# Designing a minibinder for a Hyphomonas oxidoreductase-like protein

How can a small helical protein grip a surface that mixes carboxylates, basic side chains, exposed backbone and nonpolar patches? Each polar group it buries gives up water and needs a suitable partner in return. That is the problem posed by this site on the Gfo/Idh/MocA-like oxidoreductase N-terminal domain-containing protein from Hyphomonas.

Target sequence: MTIKRPIRIGIVGFGKIARDQHVSAIRNNPSFELTALISRSPPGGDVPAFTSLEEAFAAGLDLDAVAICTPPDVRLAQCRVASEHGCAILLEKPPAVTAGDALALKRMADEAGVPIFASWHSRFAPMIAQAMAWSEKHSLRRGQINWHEDARKWHPGQEWLWRQGGFGVFDPGINALSILTALYPLPWSVSGSHFDVPENVEMPLSACFTLHAGEARMEAALDFRVTAEEVWSIHLEAEGGETLDLSEGGAALCINNGPISRAESREYAGLYQQFAELIRTGESDFDTSPLEIAEAAFASAKITKVSPIEI

Starting 65-residue binder: MWTEAKQEIYQLYKLFRRARNSGRLTDEEADALEAEVRARFGDTGGVAEAKQLVRQRARVRRARR

Computed backbone of the complex, before any changes:
């Protein structure tokens, strides 16, 4: 029987990404109805707000799904309560601090019989489908990832980002890894990992590393210090000499130095279209490979301490 | 362009990742399958068998309710 009523969904964690992306994506999708906001400091407004999922359920709230947008290191209890109440679960990237922790969350959802979705939103950038069609026809020889942005512009006041488990420069950089693993789902390993870590925090400001899968090689450069020109690009060179360049985080594509194809980015709309489908079919979509790569880069990193940053 | 051998290995890993990510396999089943797939990686004589194995195990739906 096809469900004709909207999916009642609550947002858990009401920070910048929830306000900027999740609210409108949910409200603009007729499959969903936003019925709860869960936050330690609940906002005022039309949507019922609670300080915890436990409080919401104790008040008699009935949810079909939750979007968990809290920092990755605090999600275990939230996933447990959601699973116990039969809610499908969308997790903001990364789904957890480690790949092992992510698989524990997946197992919990699987045992409760609820769908779980690790929402790698960059896979829904408009040029990704064309890039995937290209990668189906082209064996990768080498390439480069450049993911450079200003942390103060995109992550102001996010102290959790700099603590252990907060990922530092990998918070945006794992998006590039999510694209690479969608295009080339290969057994990637990491070498040559080098991090700059400010003296007053635990997480990297920049990271460089090499990815290997058989003879294929990718060089990655992640950097939080770029203030003038942001770069979110992936360059791929095929064994036959063909090239593909993704830029603007996957919103622009160039093949063999030809004309640039560009389209409006609707990544979170794509996420919620996928989440509705997963709920309809009872299936999960839970890829840990971007997190596995990030974890390998952290495990083998040579660290250079650099000047303190102002958070 | 993919060579035939590299194309076959690439498609095998795609099948494996899809089966694992969709929740059609338990974590234990996925780990065992990955070990079998990795043991056959690069062996063009065994890639067709590995693909068949992945397809067969992924077709078995896990009861979700």
């Amino acid at each position: 029987m096809t469900i004709k009523r909207p999916i009642r969904i609550g947002i858990v964690g009401f920070g910048k990404i929830a306000r900027d992306q999740h609210v409108s994506a949910i409200r603009n999708n007729p499959s969903f109805e936003l019925t709860a906001l869960i936050s330690r400091s609940p906002p005022g407004g039309d949507v019922p707000a609670f300080t915890s999922l436990e409080e919401a359920f104790a008040a008699g709230l009935d949810l079909d799904a939750v979007a968990i947008c809290t920092p990755p290191d605090v999600r275990l209890a939230q996933c447990r309560v959601a699973s116990e109440h039969g809610c499908a679960i969308l997790l903001e990237k990364p789904p957890a601090v480690t790949a092992g922790d992510a698989l524990a969350l997946k197992r919990m959802a699987d045992e409760a019989g609820v769908p779980i979705f690790a929402s790698w939103h960059s896979r829904f950038a408009p040029m990704i489908a064309q890039a995937m069609a290209w990668s189906e026809k082209h064996s990768l020889r080498r390439g480069q990832i450049n993911w450079h942005e200003d942390a103060r512009k995109w992550h102001p006041g996010q102290e959790w980002l700099w603590r252990q488990g907060g990922f530092g420069v990998f918070d945006p950089g794992i998006n590039a890894l999510s694209i690479l693993t969608a295009l080339y789902p290969l057994p990637w390993s990491v070498s040559g990992s080098h991090f700059d870590v400010p003296e007053n925090v635990e997480m990297p400001l920049s990271a460089c590393f090499t990815l290997h899968a058989g003879e294929a090689r990718m060089e990655a450069a992640l950097d939080f210090r770029v203030t003038a020109e942001e770069v979110w690009s992936i360059h791929l060179e095929a064994e036959g000499g063909e090239t593909l360049d993704l830029s603007e985080g996957g919103a622009a594509l160039c093949i063999n130095n030809g004309p640039i194809s560009r389209a409006e980015s609707r990544e979170y709309a794509g996420l919620y279209q996928q989440f509705a489908e997963l709920i309809r079919t009872g299936e999960s979509d839970f890829d840990t490979s971007p997190l596995e790569i990030a974890e390998a880069a952290f495990a083998s990193a040579k660290i250079t301490k650099v000047s303190p940053i102002e958070i | 362009m993919w060579t035939e051998a590299k194309q076959e290995i690439y498609q095998l890993y795609k099948l494996f990742r899809r089966a694992r990510n969709s929740g059609r396999l338990t974590d234990e089943e996925a780990d065992a399958l990955e070990a079998e797939v990795r043991a056959r990686f690069g062996d063009t004589g065994g890639v067709a068998e590995a693909k068949q194995l992945v397809r067969q195990r992924a077709r078995v739906r896990r009861a979700r309710r």

Every structure and binding effect here is computed, not measured. Each candidate makes substitutions in the template, the best binder so far, and is compared with it.

## Candidate 1

Q: What does D to S at position 27 do?

A: It is favored by the calculation and becomes the template. This helix 2 residue trades salt bridges with target K106 and R107 for a graze of target L103. The benefit may arise elsewhere: binder Y13 gains packing against target P185 and L186, and binder R17 pairs with target E292.

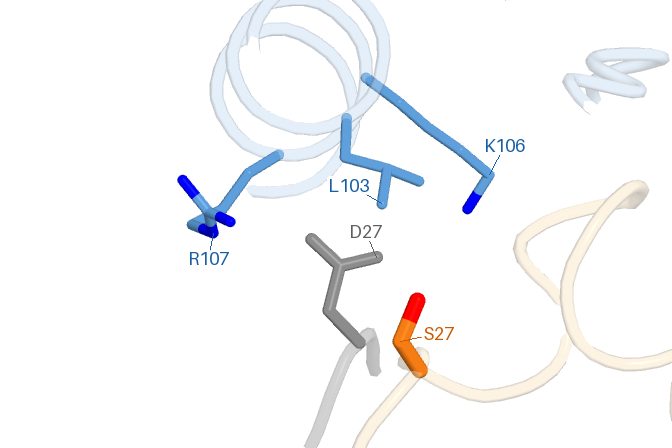
D (gray, old) to S (orange, new) at position 27, with target L103, K106 and R107 (blue). These views use one predicted model apiece and draw its polar contacts as dashes; the text counts only contacts that most of the models share.

## Candidate 2

Q: How do Y to R at position 10, Q to S at 11, N to G at 21 and R to Y at 61 fare together?

A: They underperform badly in silico, with no reliable placement. In the template, binder Y10 and Q11 hydrogen-bond to target E136, and binder N21 lies against target F286 and D287. Any of these losses could matter.

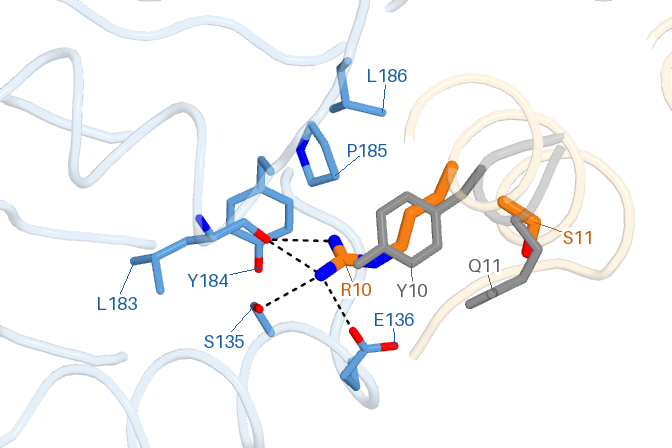
Y to R at position 10 and Q to S at 11, near target E136, P185 and L186.

## Candidate 3

Q: What about M to E at position 1, R to K at 17, L to A at 25 and R to K at 61?

A: The calculation strongly disfavors the set and leaves its docking uncertain. Lysine may not reproduce binder R17's salt bridges with target D287 and E292. The other replaced residues only skim the target, but cannot be ruled out.

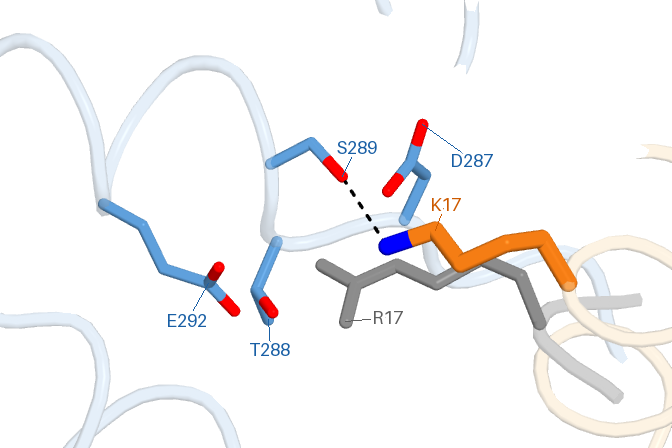
R to K at position 17, near target D287 and E292.

## Candidate 4

Q: What follows from R to N at position 65?

A: It is predicted to weaken binding greatly, and no dependable pose emerges. The binder's terminal arginine only brushes target G113, so the contacts do not explain the loss.

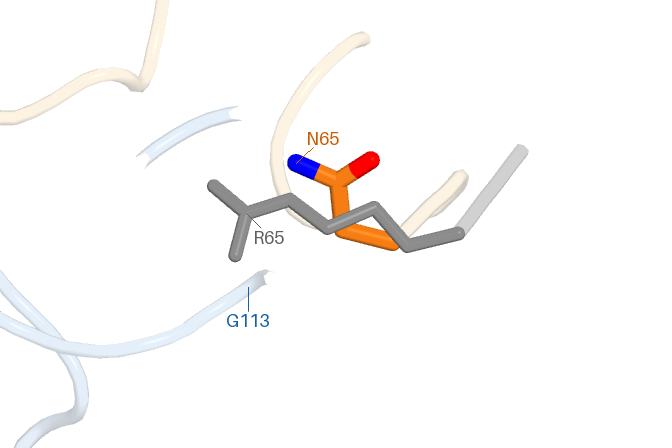
R to N at position 65, overlaid on the template's pose beside target G113.

## Candidate 5

Q: How does N to F at position 21 perform?

A: It underperforms severely in silico, without a convincing pose. Binder N21, in helix 1, hydrogen-bonds backbone to backbone with target F286. A bulky ring may obstruct that close approach.

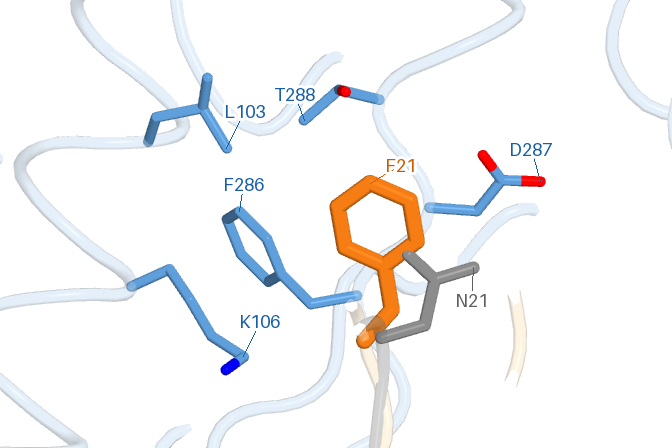
N to F at position 21, near target F286 and D287.

## Candidate 6

Q: What does Y to R at position 10 do alone?

A: It is disfavored by the calculation, and its placement is uncertain. Arginine could in principle pair with target E136, but may replace the tyrosine's packing against target P185 and L186 poorly.

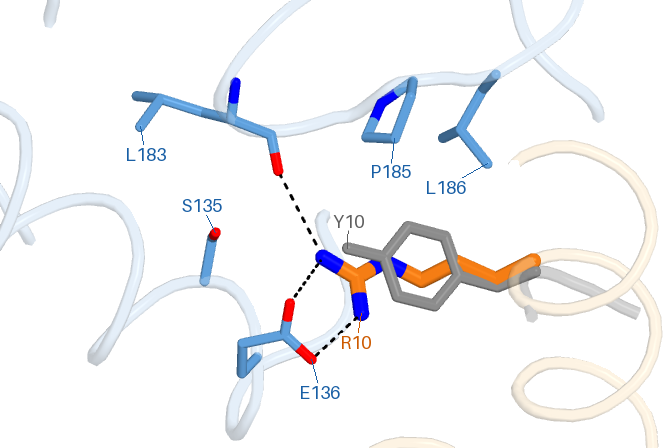
Y to R at position 10, near target E136, P185 and L186.

## Candidate 7

Q: What comes of E to R at position 4?

A: It outperforms the template in silico and is carried forward. The charge in helix 1 reverses, but neither residue holds a target contact that would explain the gain.

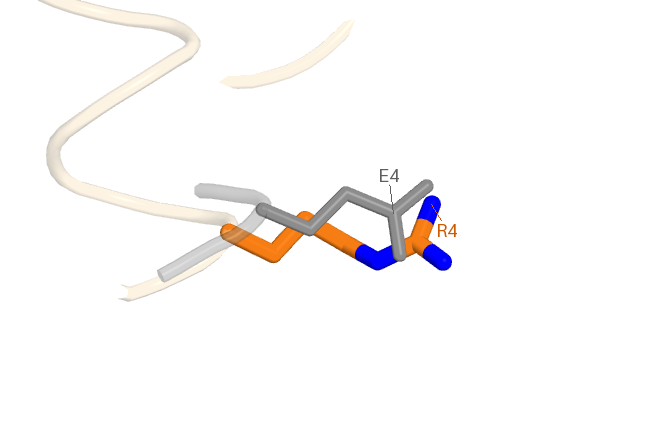
E to R at position 4, with no target residue nearby.

## Candidate 8

Q: What does S to D at position 27 do now?

A: Predicted binding is about unchanged, so serine stays. Aspartate regains a salt bridge with target K106, perhaps offset by the cost of shedding water. Serine's earlier advantage may depend on the surrounding sequence.

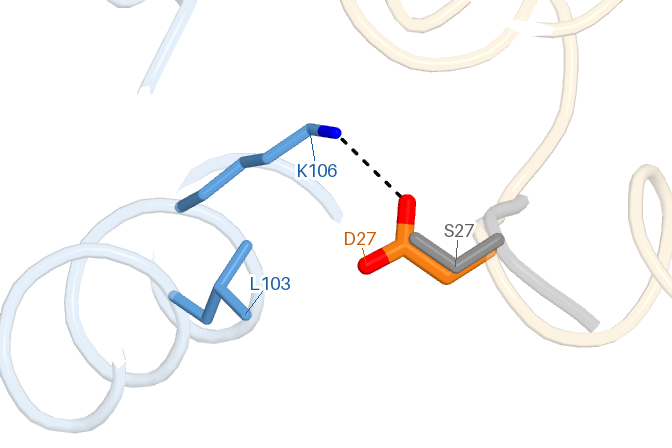
S to D at position 27, near target L103 and K106.

## Candidate 9

Q: How do W to H at position 2, K to Q at 6 and V to E at 60 fare?

A: Together they are predicted to strengthen binding, and all enter the template. Histidine keeps packing against target S139 but loses tryptophan's hydrogen bonds, glutamine forfeits salt bridges with target E215 and E239, and position 60 makes no lasting contact. The pose shifts and binder E28 pairs with target R107, which may compensate.

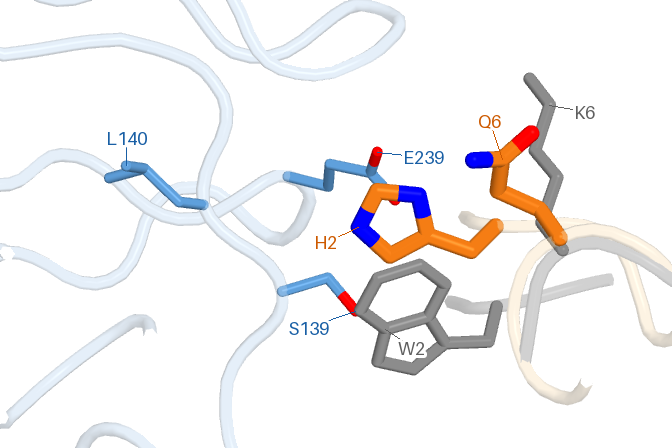
W to H at position 2 and K to Q at 6, with the old binder overlaid on the new pose near target S139, L140 and E239.

## Candidate 10

Q: What about H to W at position 2, Y to W at 13, S to D at 27 and V to I at 47?

A: This set is heavily disfavored by the calculation and docks unreliably. Enlarging binder Y13 might disturb its fit against target P185, L186 and P187, though no substitution is isolated here.

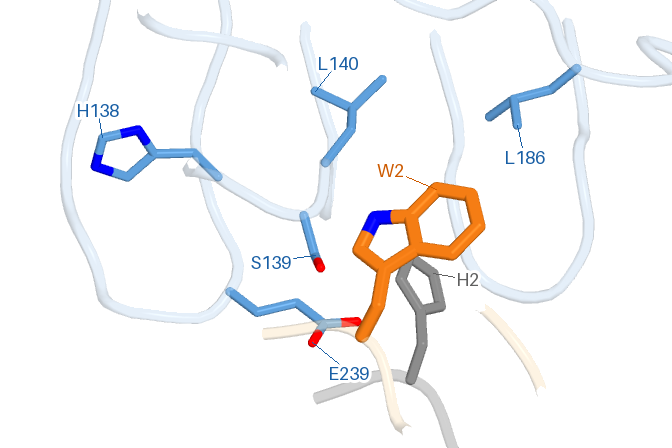
H to W at position 2, overlaid on the template's pose near target S139, L140 and E239.

## Candidate 11

Q: What results from Y to H at position 13, R to W at 17, R to N at 61 and R to G at 65?

A: Binding is predicted to weaken sharply, with no trustworthy pose. The set replaces both binder Y13's packing ring and binder R17's links to target T288 and E292. It also removes considerable positive charge, so the cause is unresolved.

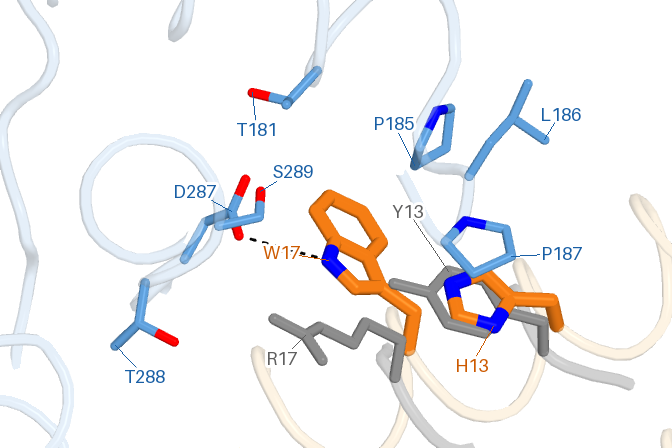
Y to H at position 13 and R to W at 17, near target P185, P187 and D287.

## Candidate 12

Q: How do H to W at position 2, Y to A at 10, R to W at 17 and S to V at 27 perform?

A: They outperform in silico and form the new template. Binder W2 spreads over target L186, A213 through A216 and E239, and hydrogen-bonds to the backbone of target L140. Binder W17 exchanges arginine's polar links for packing against target P185 and a hydrogen bond to target D287. Tryptophan plausibly suits both spots because it combines a broad nonpolar face with an NH donor.

Binder V27 rests against target R107, its backbone bonding to target D110. Alanine gives up most of position 10's contact, while binder Q6 gains a hydrogen bond to target E215. The credit belongs to the set.

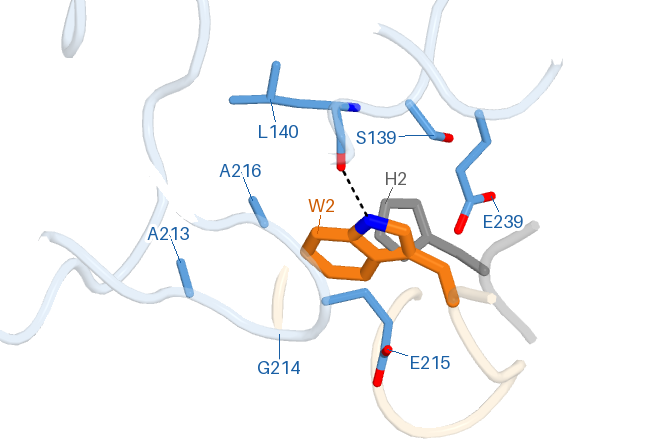
H to W at position 2, near target L140, A213 through A216 and E239.

## Candidate 13

Q: What about Q to Y at position 6, Q to V at 11, Y to W at 13 and W to Q at 17?

A: The calculation disfavors them. Binder Q17 still hydrogen-bonds to target D287 but lacks the ring's packing. Binder Y6 occupies target A213 and G214 as binder W2 loses them, suggesting competition for space. Position 13 keeps its partners, and position 11 has none.

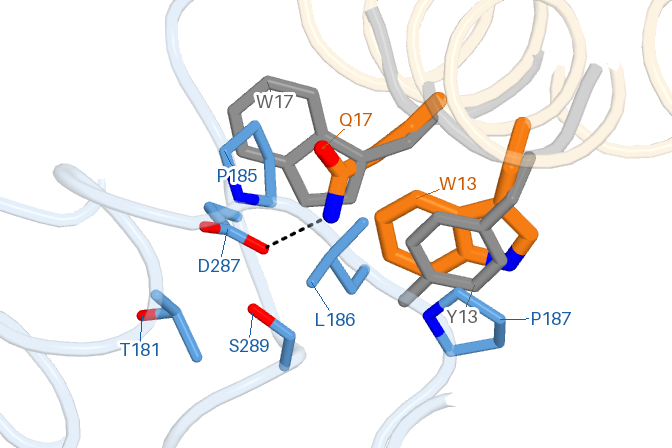
Y to W at position 13 and W to Q at 17, near target P185, P187 and D287.

## Candidate 14

Q: What follows from K to F at position 14, N to V at 21, L to I at 25 and E to F at 28?

A: The candidate underperforms by a wide margin in silico, its position unresolved. Phenylalanine cannot replace binder E28's salt bridge with target R107, and branched valine may disturb binder N21's backbone bonds to target D285 and F286. Neither explanation is tested alone.

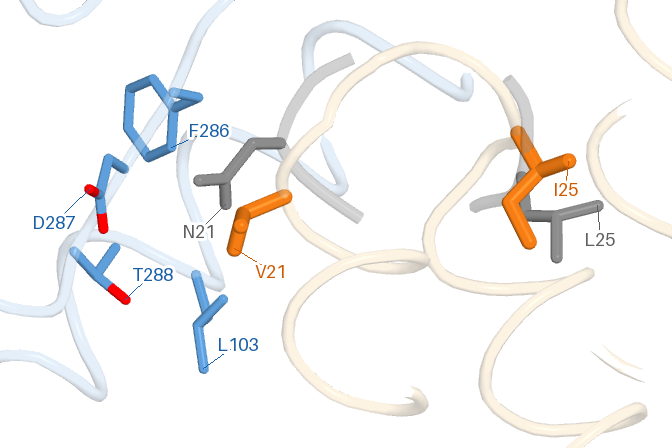
N to V at position 21 and L to I at 25, near target L103, F286 and D287.

## Candidate 15

Q: What does W to E at position 17 do?

A: It is predicted to weaken binding greatly. Packing against target P185 disappears, and a carboxylate replaces a hydrogen-bond donor beside target D287. Repulsion probably compounds the lost contact.

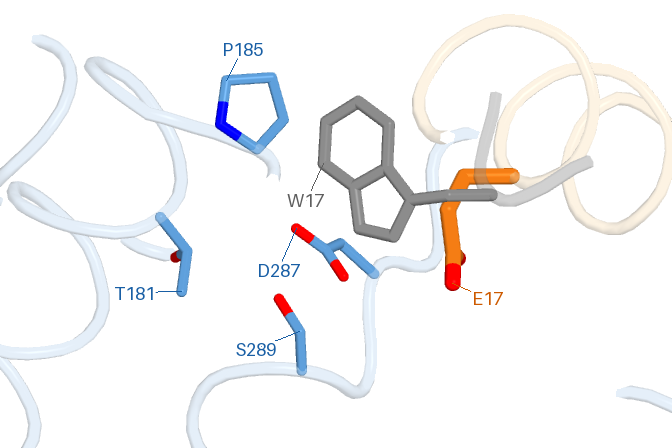
W to E at position 17, near target P185 and D287.

## Candidate 16

Q: How does S to A at position 22 fare?

A: It is strongly disfavored by the calculation. The backbone hydrogen bond with target S284 survives, so the contacts offer no explanation. The hydroxyl might help shape the end of helix 1.

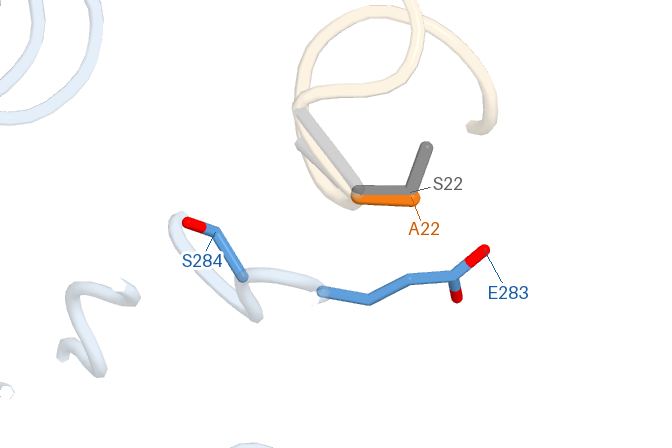
S to A at position 22, near target E283 and S284.

## Candidate 17

Q: What comes of T to S at position 26?

A: It performs about equally in silico, and threonine stays. Contact between this loop residue and target D110 thins, suggesting that the methyl group contributes little.

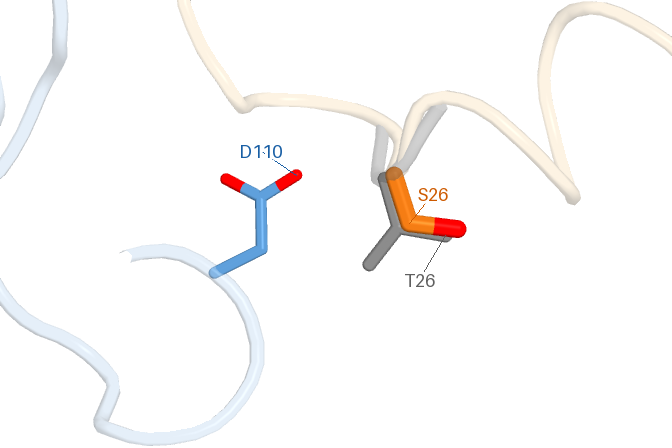
T to S at position 26, beside target D110.

## What the target wants

The best design is candidate 12, which far outperforms the start in silico and has a confidently predicted interface. It carries R4, Q6, A10, W17, V27 and E60, with the original W2 restored.

Final sequence: MWTRAQQEIAQLYKLFWRARNSGRLTVEEADALEAEVRARFGDTGGVAEAKQLVRQRARERRARR

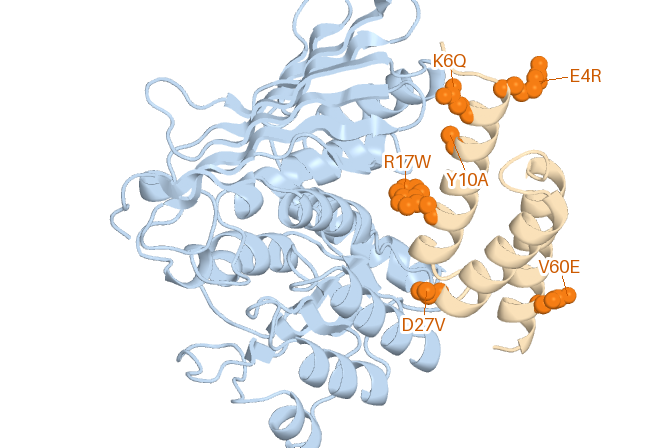
The final complex, with the target pale blue, the binder pale orange and side chains that differ from the start as orange spheres.

The predictions favor aromatic anchors: binder W2 against target L186 and A213 through A216, binder Y13 across target P185 through P187, and binder W17 covering target P185 while donating a hydrogen bond to target D287. They also favor keeping small, polar N21 and S22 where the binder's backbone meets target S284 through F286. Around these, binder Q6 bonds to target E215, binder R24 pairs with target E283, and binder V27 and E28 engage target R107.

The calculations argue against negative charge at binder position 17, a bulky ring at 21, alanine at 22, arginine at 10 and asparagine in place of R65. An added salt bridge alone need not improve predicted binding; the favored design combines close packing with well-placed hydrogen bonds.